Target, a nuclear transport factor 2 family protein from Mycobacterium: MAASESMSDDEARAVAANTARVWMRERNDRHLANLEALSCSETHDGALAREIGFVRNGEPFQKFEPSAVARFTRDGPVWTLDVFHAGGGGEMFTFRIRNGEILVCQADSAPIP

Starting minibinder, 63 residues: MTDEELYEKLRKMLPEGSPARKLLAIYYYQNKERMLLLKGMSPEEAIEYLREMAEKHGFEALA

Predicted complex (target, then binder):
Amino acid sequence: MAASESMSDDEARAVAANTARVWMRERNDRHLANLEALSCSETHDGALAREIGFVRNGEPFQKFEPSAVARFTRDGPVWTLDVFHAGGGGEMFTFRIRNGEILVCQADSAPIP
Amino acid sequence: MTDEELYEKLRKMLPEGSPARKLLAIYYYQNKERMLLLKGMSPEEAIEYLREMAEKHGFEALA
């Protein structure tokens, strides 16, 4: 998905939110190739790697629908966004901007606001 | 008043799809301490608290 470090805060937040939504959709639908294309190649540990692994290995997982986002940050090419799901749970997504594209590189538990 | 009763009462006072209403749902499902805090407020105070916290954290509801 196209992105630039020079985007306004509103534009960057919208791009990050949409990227997380698309990533979660592809995960929920088990579209491995698309999920990998949306993700950094170096995601070999942590929650993001486990979620991709569940899809790759055909393991069961609960589908989640994002319902809200919060606490968007930018530090150069590294952006973060908290994504909260309907019914509970949330992740802080870490993105990197590379070659005019935004990629999902990490996910951690989001602190409760 | 139960957490469920407080949740329904406050939810009805907030615009559908608003950030504060989404934050209320998160507190109800995930944060009993915040629900207890809201119980100690008037409904008007609780609504303002939710709006302030949603703004502080840059909270946005997704469609």

The target site comprised strand residues Ser67 to Ala70, Phe84, Gly88 and Gly89, loop residues Pro66, Arg71, Gly87, Ile112 and Pro113, and helical Arg13 and Arg21. All structures and changes in binding were computed, and none was checked by experiment. Below, three-letter names denote target residues, and binder residues are spelled out.

## Design 1: position 30

The first swap was glutamine 30 to asparagine, in helix 2. The starting binder could not be placed reliably, so its contacts were unknown. Predicted binding was essentially unchanged, and the start remained the current lead. The asparagine lay against Gly88 and hydrogen bonded to its backbone, without evident benefit.

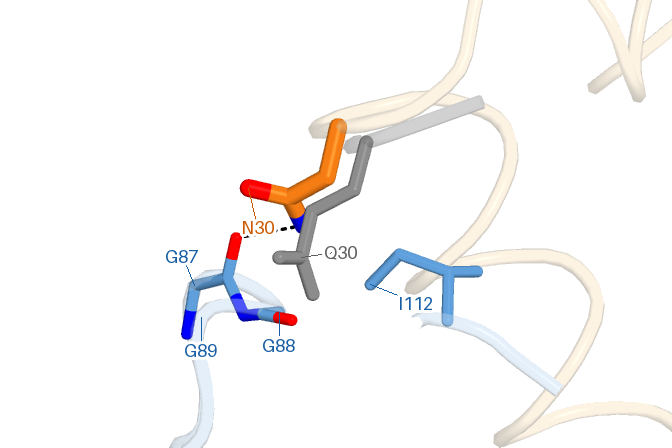
Glutamine 30 (gray) to asparagine (orange), with target Gly87, Gly88, Gly89 and Ile112 in blue. Throughout, dashed lines are the polar contacts of just the one model drawn; only those that persist from model to model count as bonds in the text.

## Design 2: position 61

Alanine 61 to valine altered the C-terminal loop, whose contacts were likewise unknown. The modelled interaction got stronger, and this became the current lead. Valine only grazed Ser67 and Ala68, so its branched side chain may have helped by favoring an extended backbone beside the target strand.

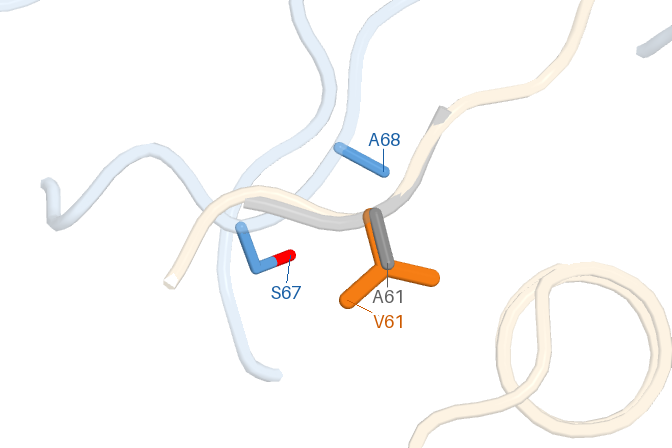
Alanine 61 to valine, with target Ser67 and Ala68.

## Design 3: position 57

Histidine 57, in helix 4, was swapped to tyrosine. It had touched Arg71 and Pro113 and shared a backbone hydrogen bond with Arg71. The prediction hardly moved, and histidine stayed. Tyrosine made the same contacts, suggesting that either ring could serve.

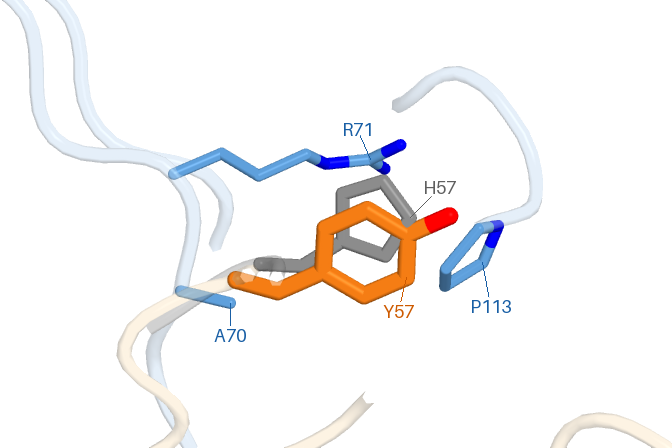
Histidine 57 to tyrosine, with target Ala70, Arg71 and Pro113.

## Design 4: position 62

Leucine 62 to phenylalanine enlarged a loop residue that lay along Pro66 to Val69 and bonded backbone to backbone with Ser67. There was no appreciable predicted gain or loss, so leucine was retained. The ring reached Ala17 and Arg21 but left Ala68, perhaps an even trade.

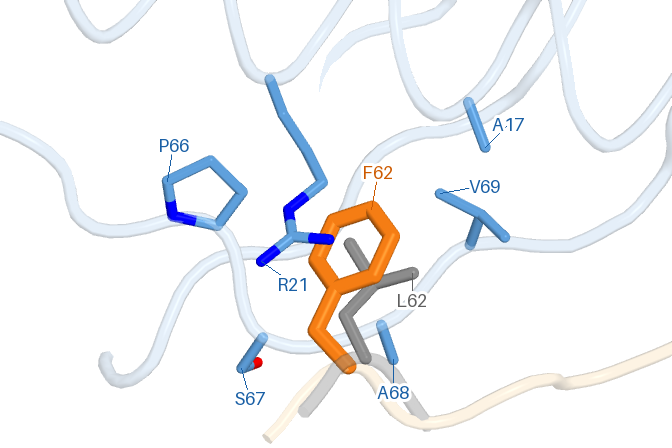
Leucine 62 to phenylalanine, with target Ala17, Arg21 and Pro66 to Val69.

## Design 5: positions 22 and 62

Lysine 22 to threonine was paired with leucine 62 to alanine. The lysine, in helix 2, had hydrogen bonded to Ser67 and touched Ala68, while the leucine covered Pro66 to Val69. The predicted loss was large, and both swaps were dropped. No reliable complex emerged. Shortening both side chains probably loosened the hold on that strand, though their shares could not be separated.

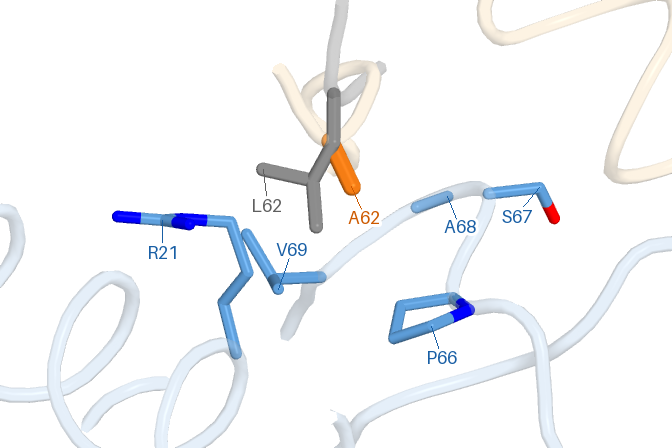
Leucine 62 to alanine, with target Arg21 and Pro66 to Val69.

## Design 6: position 29

Tyrosine 29 to arginine changed a helix 2 residue that just brushed Gly87. The modelled interaction held steady, and the current lead stood. Arginine skimmed Ala86, Gly87 and Gly88, consistent with a tolerant position at the rim.

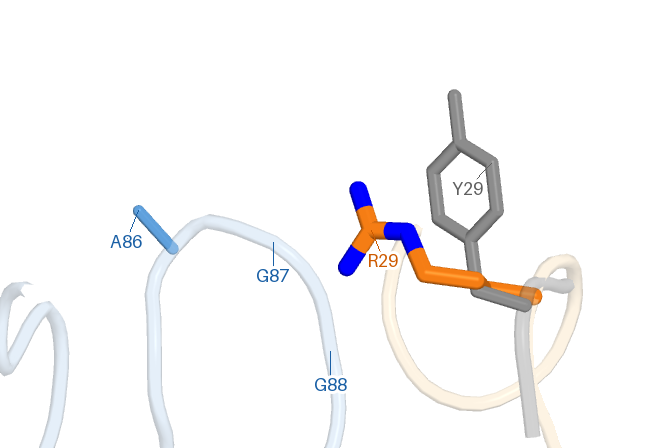
Tyrosine 29 to arginine, with target Ala86, Gly87 and Gly88.

## Design 7: position 31

Asparagine 31, which rested against Ile112 from the loop after helix 2, was swapped to serine. This design was expected to be a much stronger binder and became the current lead. Serine kept that contact, while isoleucine 26 reached Gly88, tyrosine 27 met Pro113, and glutamine 30 hydrogen bonded to the Gly87 backbone. The smaller residue may have let helix 2 settle against the target.

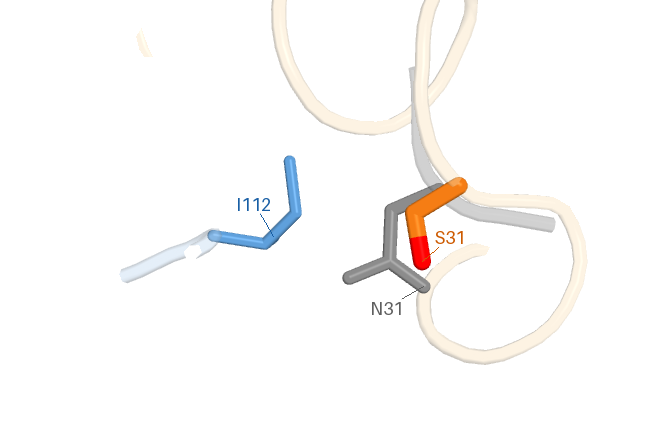
Asparagine 31 to serine, with target Ile112.

## Design 8: positions 30 and 57

Glutamine 30 to histidine accompanied histidine 57 to tyrosine. The glutamine had bonded to Gly87 and touched Gly88 and Gly89, and residue 57 had contacted Arg71 and Pro113. The modelled interaction got much weaker, and neither swap was kept. Histidine 30 bonded to all three glycine backbones and tyrosine preserved the old contacts, but arginine 34 lost its packing against Ile112. Since the tyrosine had been neutral in an earlier lead, histidine 30 was the likelier cause, despite its extra hydrogen bonds.

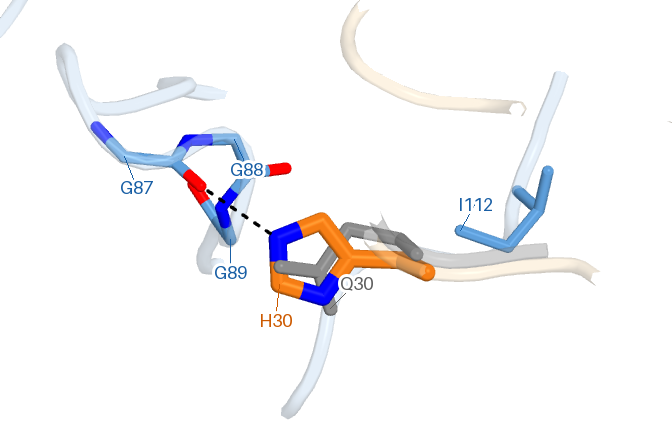
Glutamine 30 to histidine, with target Gly87 to Gly89 and Ile112.

## Design 9: positions 34 and 53

Arginine 34 to tyrosine, in helix 3, came with methionine 53 to tyrosine, in helix 4. The arginine had leaned on Ile112 and hydrogen bonded to the backbone of Pro113, a residue the methionine only grazed. A large predicted loss ruled the pair out. The binder could no longer be placed with confidence, possibly because a hydrogen bond donor was gone or because the rings crowded the site.

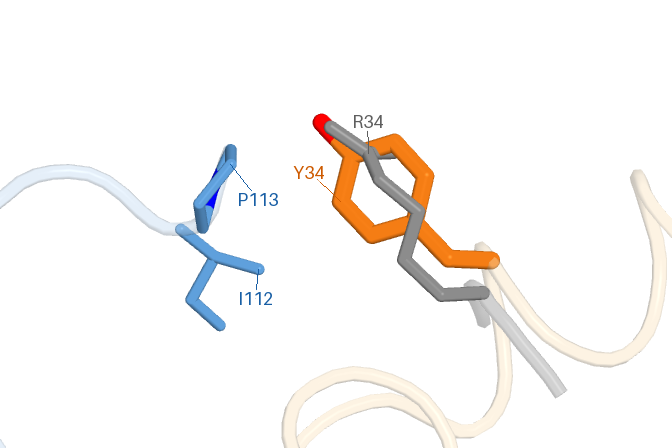
Arginine 34 to tyrosine, with target Ile112 and Pro113.

## Design 10: positions 57 and 62

Histidine 57 to tyrosine was combined with leucine 62 to glutamate. The histidine had touched Arg71 and Pro113, and the leucine Arg21 and Pro66 to Val69. Expected to be a far weaker binder, the design was set aside. Its binding position was uncertain. A charge on the leucine's largely nonpolar patch seemed the likelier problem, although glutamate was not tested alone.

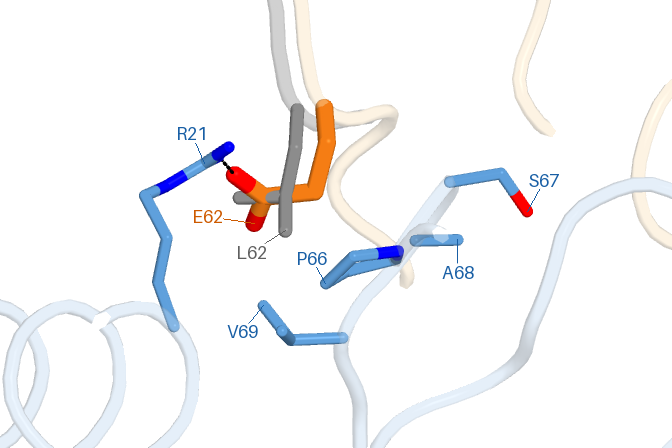
Leucine 62 to glutamate, with target Arg21 and Pro66 to Val69.

## Design 11: position 58

Glycine 58 to alanine added a methyl group to a loop residue whose backbone hydrogen bonded to Arg13. The modelled interaction weakened, so glycine stayed. That bond survived, but contacts elsewhere with Gly87, Gly88 and Ile112 disappeared. Glycine may have allowed a turn that alanine strained.

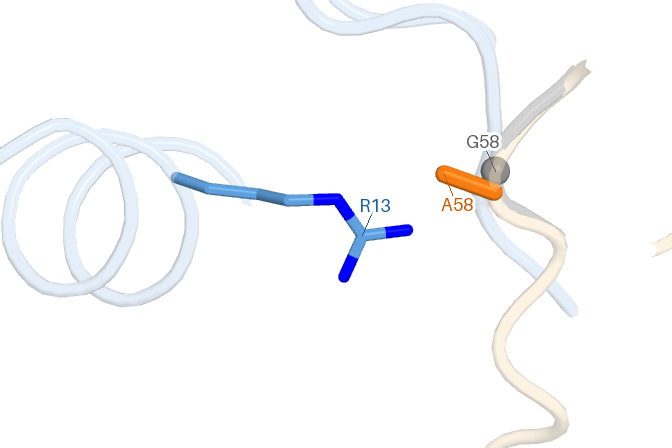
Glycine 58 to alanine, with target Arg13.

## Design 12: position 60

Glutamate 60, in the same loop, was swapped to asparagine. It had formed a salt bridge with Arg13 and a backbone hydrogen bond with Val69. The result was a large predicted loss, and the swap was discarded. The Val69 bond remained, but both this residue and glycine 58 let go of Arg13, suggesting that the charge pair had anchored the loop.

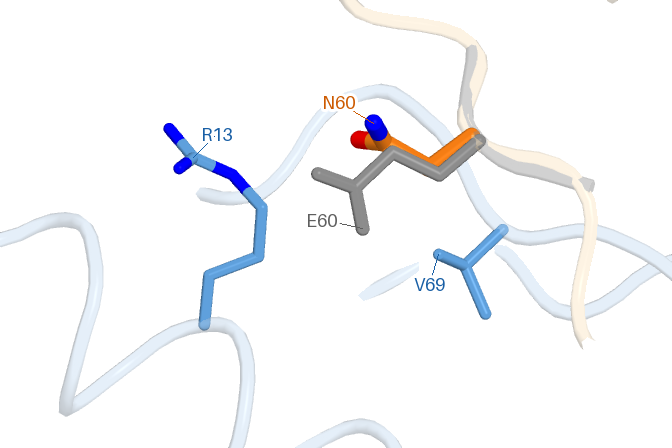
Glutamate 60 to asparagine, with target Arg13 and Val69.

## Design 13: positions 22 and 62

Lysine 22 to histidine joined leucine 62 to glutamate. The lysine had touched Ala68 and bonded to Ser67 and the His85 backbone, while the leucine covered Arg21 and Pro66 to Val69. The modelled interaction became far weaker, leaving the current lead in place. With no dependable structure, the loss could not be assigned to either swap.

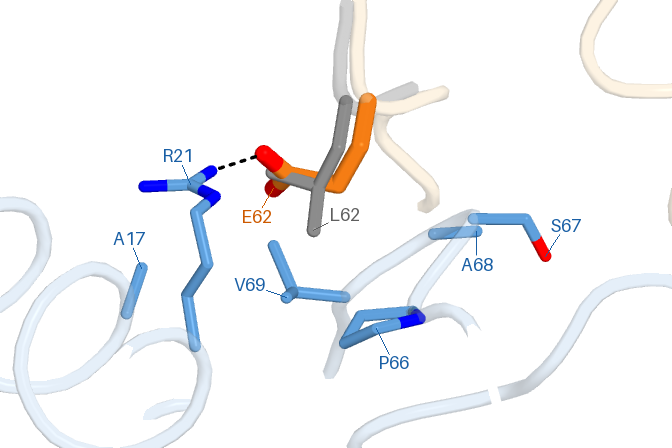
Leucine 62 to glutamate, with target Ala17, Arg21 and Pro66 to Val69.

## Design 14: position 30

Glutamine 30 to asparagine was tried again, now with the glutamine bonded to Gly87 and lying against Gly88 and Gly89. The design was expected to be a weaker binder and was not kept. Asparagine made only a hydrogen bond to the Gly88 backbone, perhaps lacking the reach for more in this arrangement.

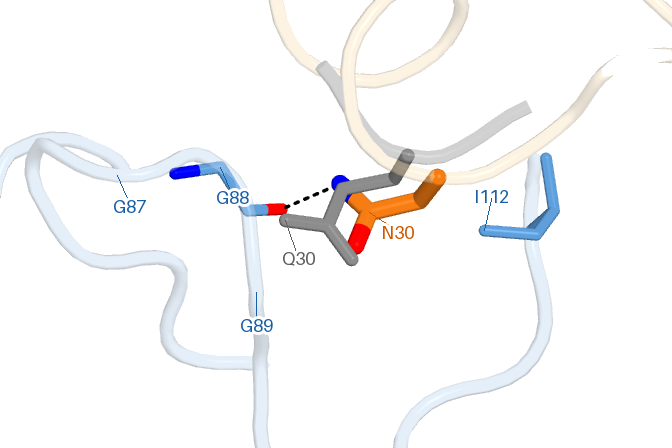
Glutamine 30 to asparagine, with target Gly87 to Gly89 and Ile112.

## Design 15: position 26

Isoleucine 26 to serine replaced a helix 2 side chain nestled against Phe84 and Gly88. Predicted binding fell sharply, and isoleucine stayed. Serine merely brushed Ile112, and lysine 22 and tyrosine 27 lost contacts, although glutamine 30 gained a bond to Gly89. A small polar group probably could not cover the Phe84 ring.

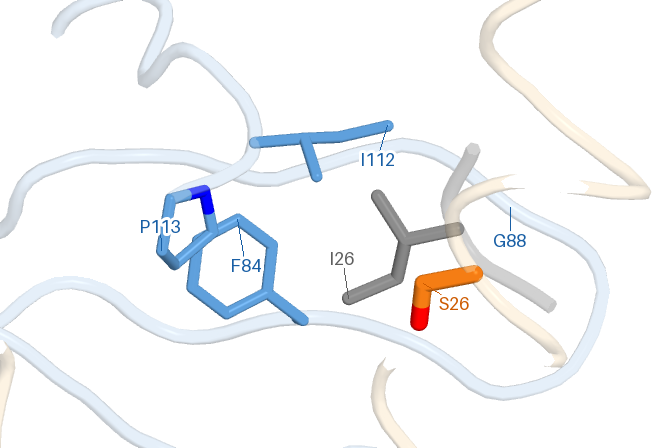
Isoleucine 26 to serine, with target Phe84, Gly88, Ile112 and Pro113.

## Design 16: positions 30 and 59

Glutamine 30 to asparagine was paired with phenylalanine 59 to isoleucine. The glutamine had engaged Gly87 to Gly89, and the loop phenylalanine had pressed against Ala68, Ala70, Phe84 and Pro113. A predicted gain made this the current lead.

Asparagine now touched Gly88 and Ile112 and bonded to the Gly89 backbone, while isoleucine lightly met Ala68 to Ala70 and Pro113. Elsewhere, packing was gained at Ser67, Val69 and Gly87, while some contacts with Arg13, His85 and Gly88 were lost. Because asparagine alone had been unfavorable in the same lead, isoleucine appeared to make the difference, by itself or through the pairing. Its smaller size may have let the binder reseat.

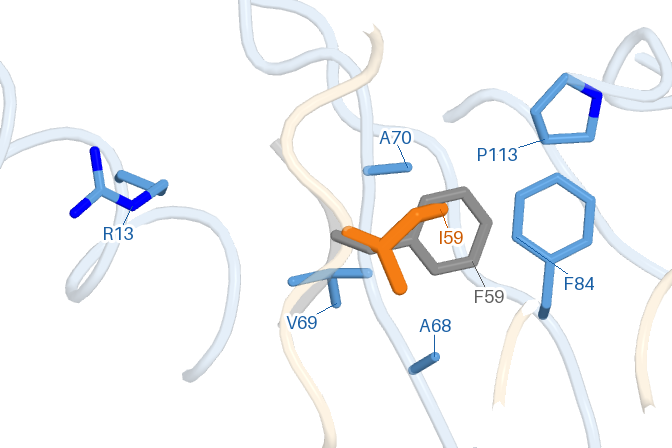
Phenylalanine 59 to isoleucine, with target Arg13, Ala68 to Ala70, Phe84 and Pro113.

## Design 17: position 59

Isoleucine 59, in light contact with Ala68 to Ala70 and Pro113, was swapped to leucine. Modelled binding stayed about level, and isoleucine was kept. Leucine skimmed the same strand but missed Pro113, so the exact branching seemed unimportant here.

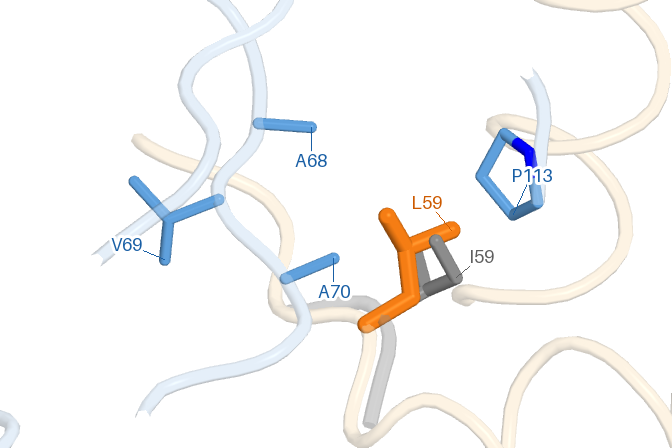
Isoleucine 59 to leucine, with target Ala68 to Ala70 and Pro113.

## Design 18: position 22

Lysine 22 to histidine was tested alone, replacing a residue that bonded to Ser67 and lay against it and Ala68. A much weaker binder was expected, so lysine remained. Histidine touched Ser67 without the hydrogen bond, and asparagine 30 and arginine 34 lost contacts. The short ring probably could not stand in for a long, flexible amine.

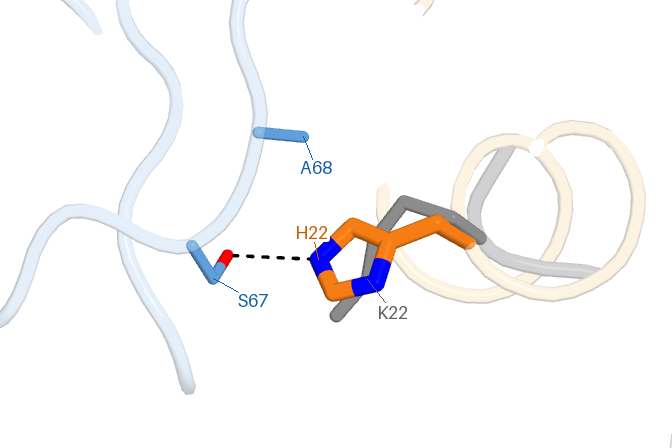
Lysine 22 to histidine, with target Ser67 and Ala68.

## Design 19: position 26

Isoleucine 26 to leucine moved a branch in the side chain facing Phe84. The predicted loss was large, and the swap was rejected. Leucine still touched Phe84, but tyrosine 29 lost its packing with Gly87, as did arginine 34 with Ile112. The new shape may have shifted helix 2, though the contacts did not fully explain so large an effect.

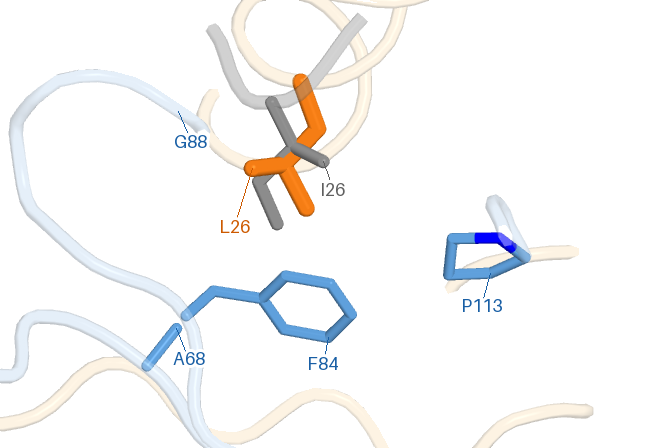
Isoleucine 26 to leucine, with target Ala68, Phe84, Gly88 and Pro113.

## What the predictions favored

Design 16 was the best overall and was expected to be a far stronger binder than the start. It carried asparagine 30, serine 31, isoleucine 59 and valine 61.

Final sequence: MTDEELYEKLRKMLPEGSPARKLLAIYYYNSKERMLLLKGMSPEEAIEYLREMAEKHGIEVLA

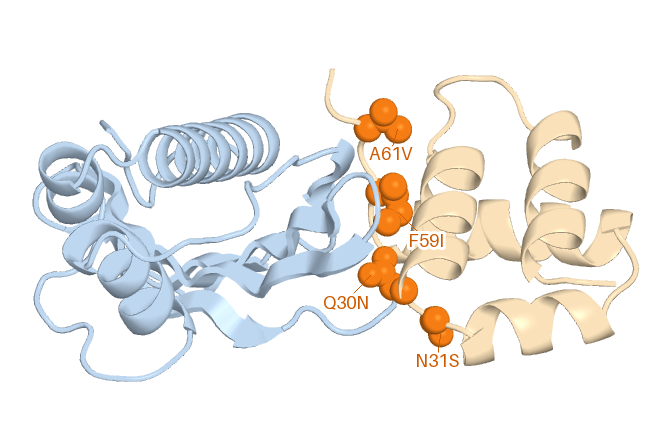
The final complex, with the target pale blue, the binder pale orange and side chains differing from the start as orange spheres.

The predictions favored two gripping regions. In and around helix 2, they called for lysine 22 bonding to Ser67, the branched isoleucine 26 on Phe84, and a small serine at 31. Tyrosine 27 and arginine 34 held Ile112 and Pro113. An amide at 30 suited the target's glycines, with asparagine favored only alongside the change at 59.

Near the C-terminus, binder residues 57, 60 and 62 paired with the target backbone. The preferred residues there were glycine at 58, an aliphatic one at 59, glutamate at 60 opposite Arg13, valine at 61 and a large hydrophobic one at 62.

The predictions argued against histidine at 22, serine or even leucine at 26, alanine at 58 and removing the charge at 60. On the less certain evidence of paired swaps, they also disfavored threonine at 22, histidine at 30, tyrosines at 34 and 53, and a small or acidic residue at 62.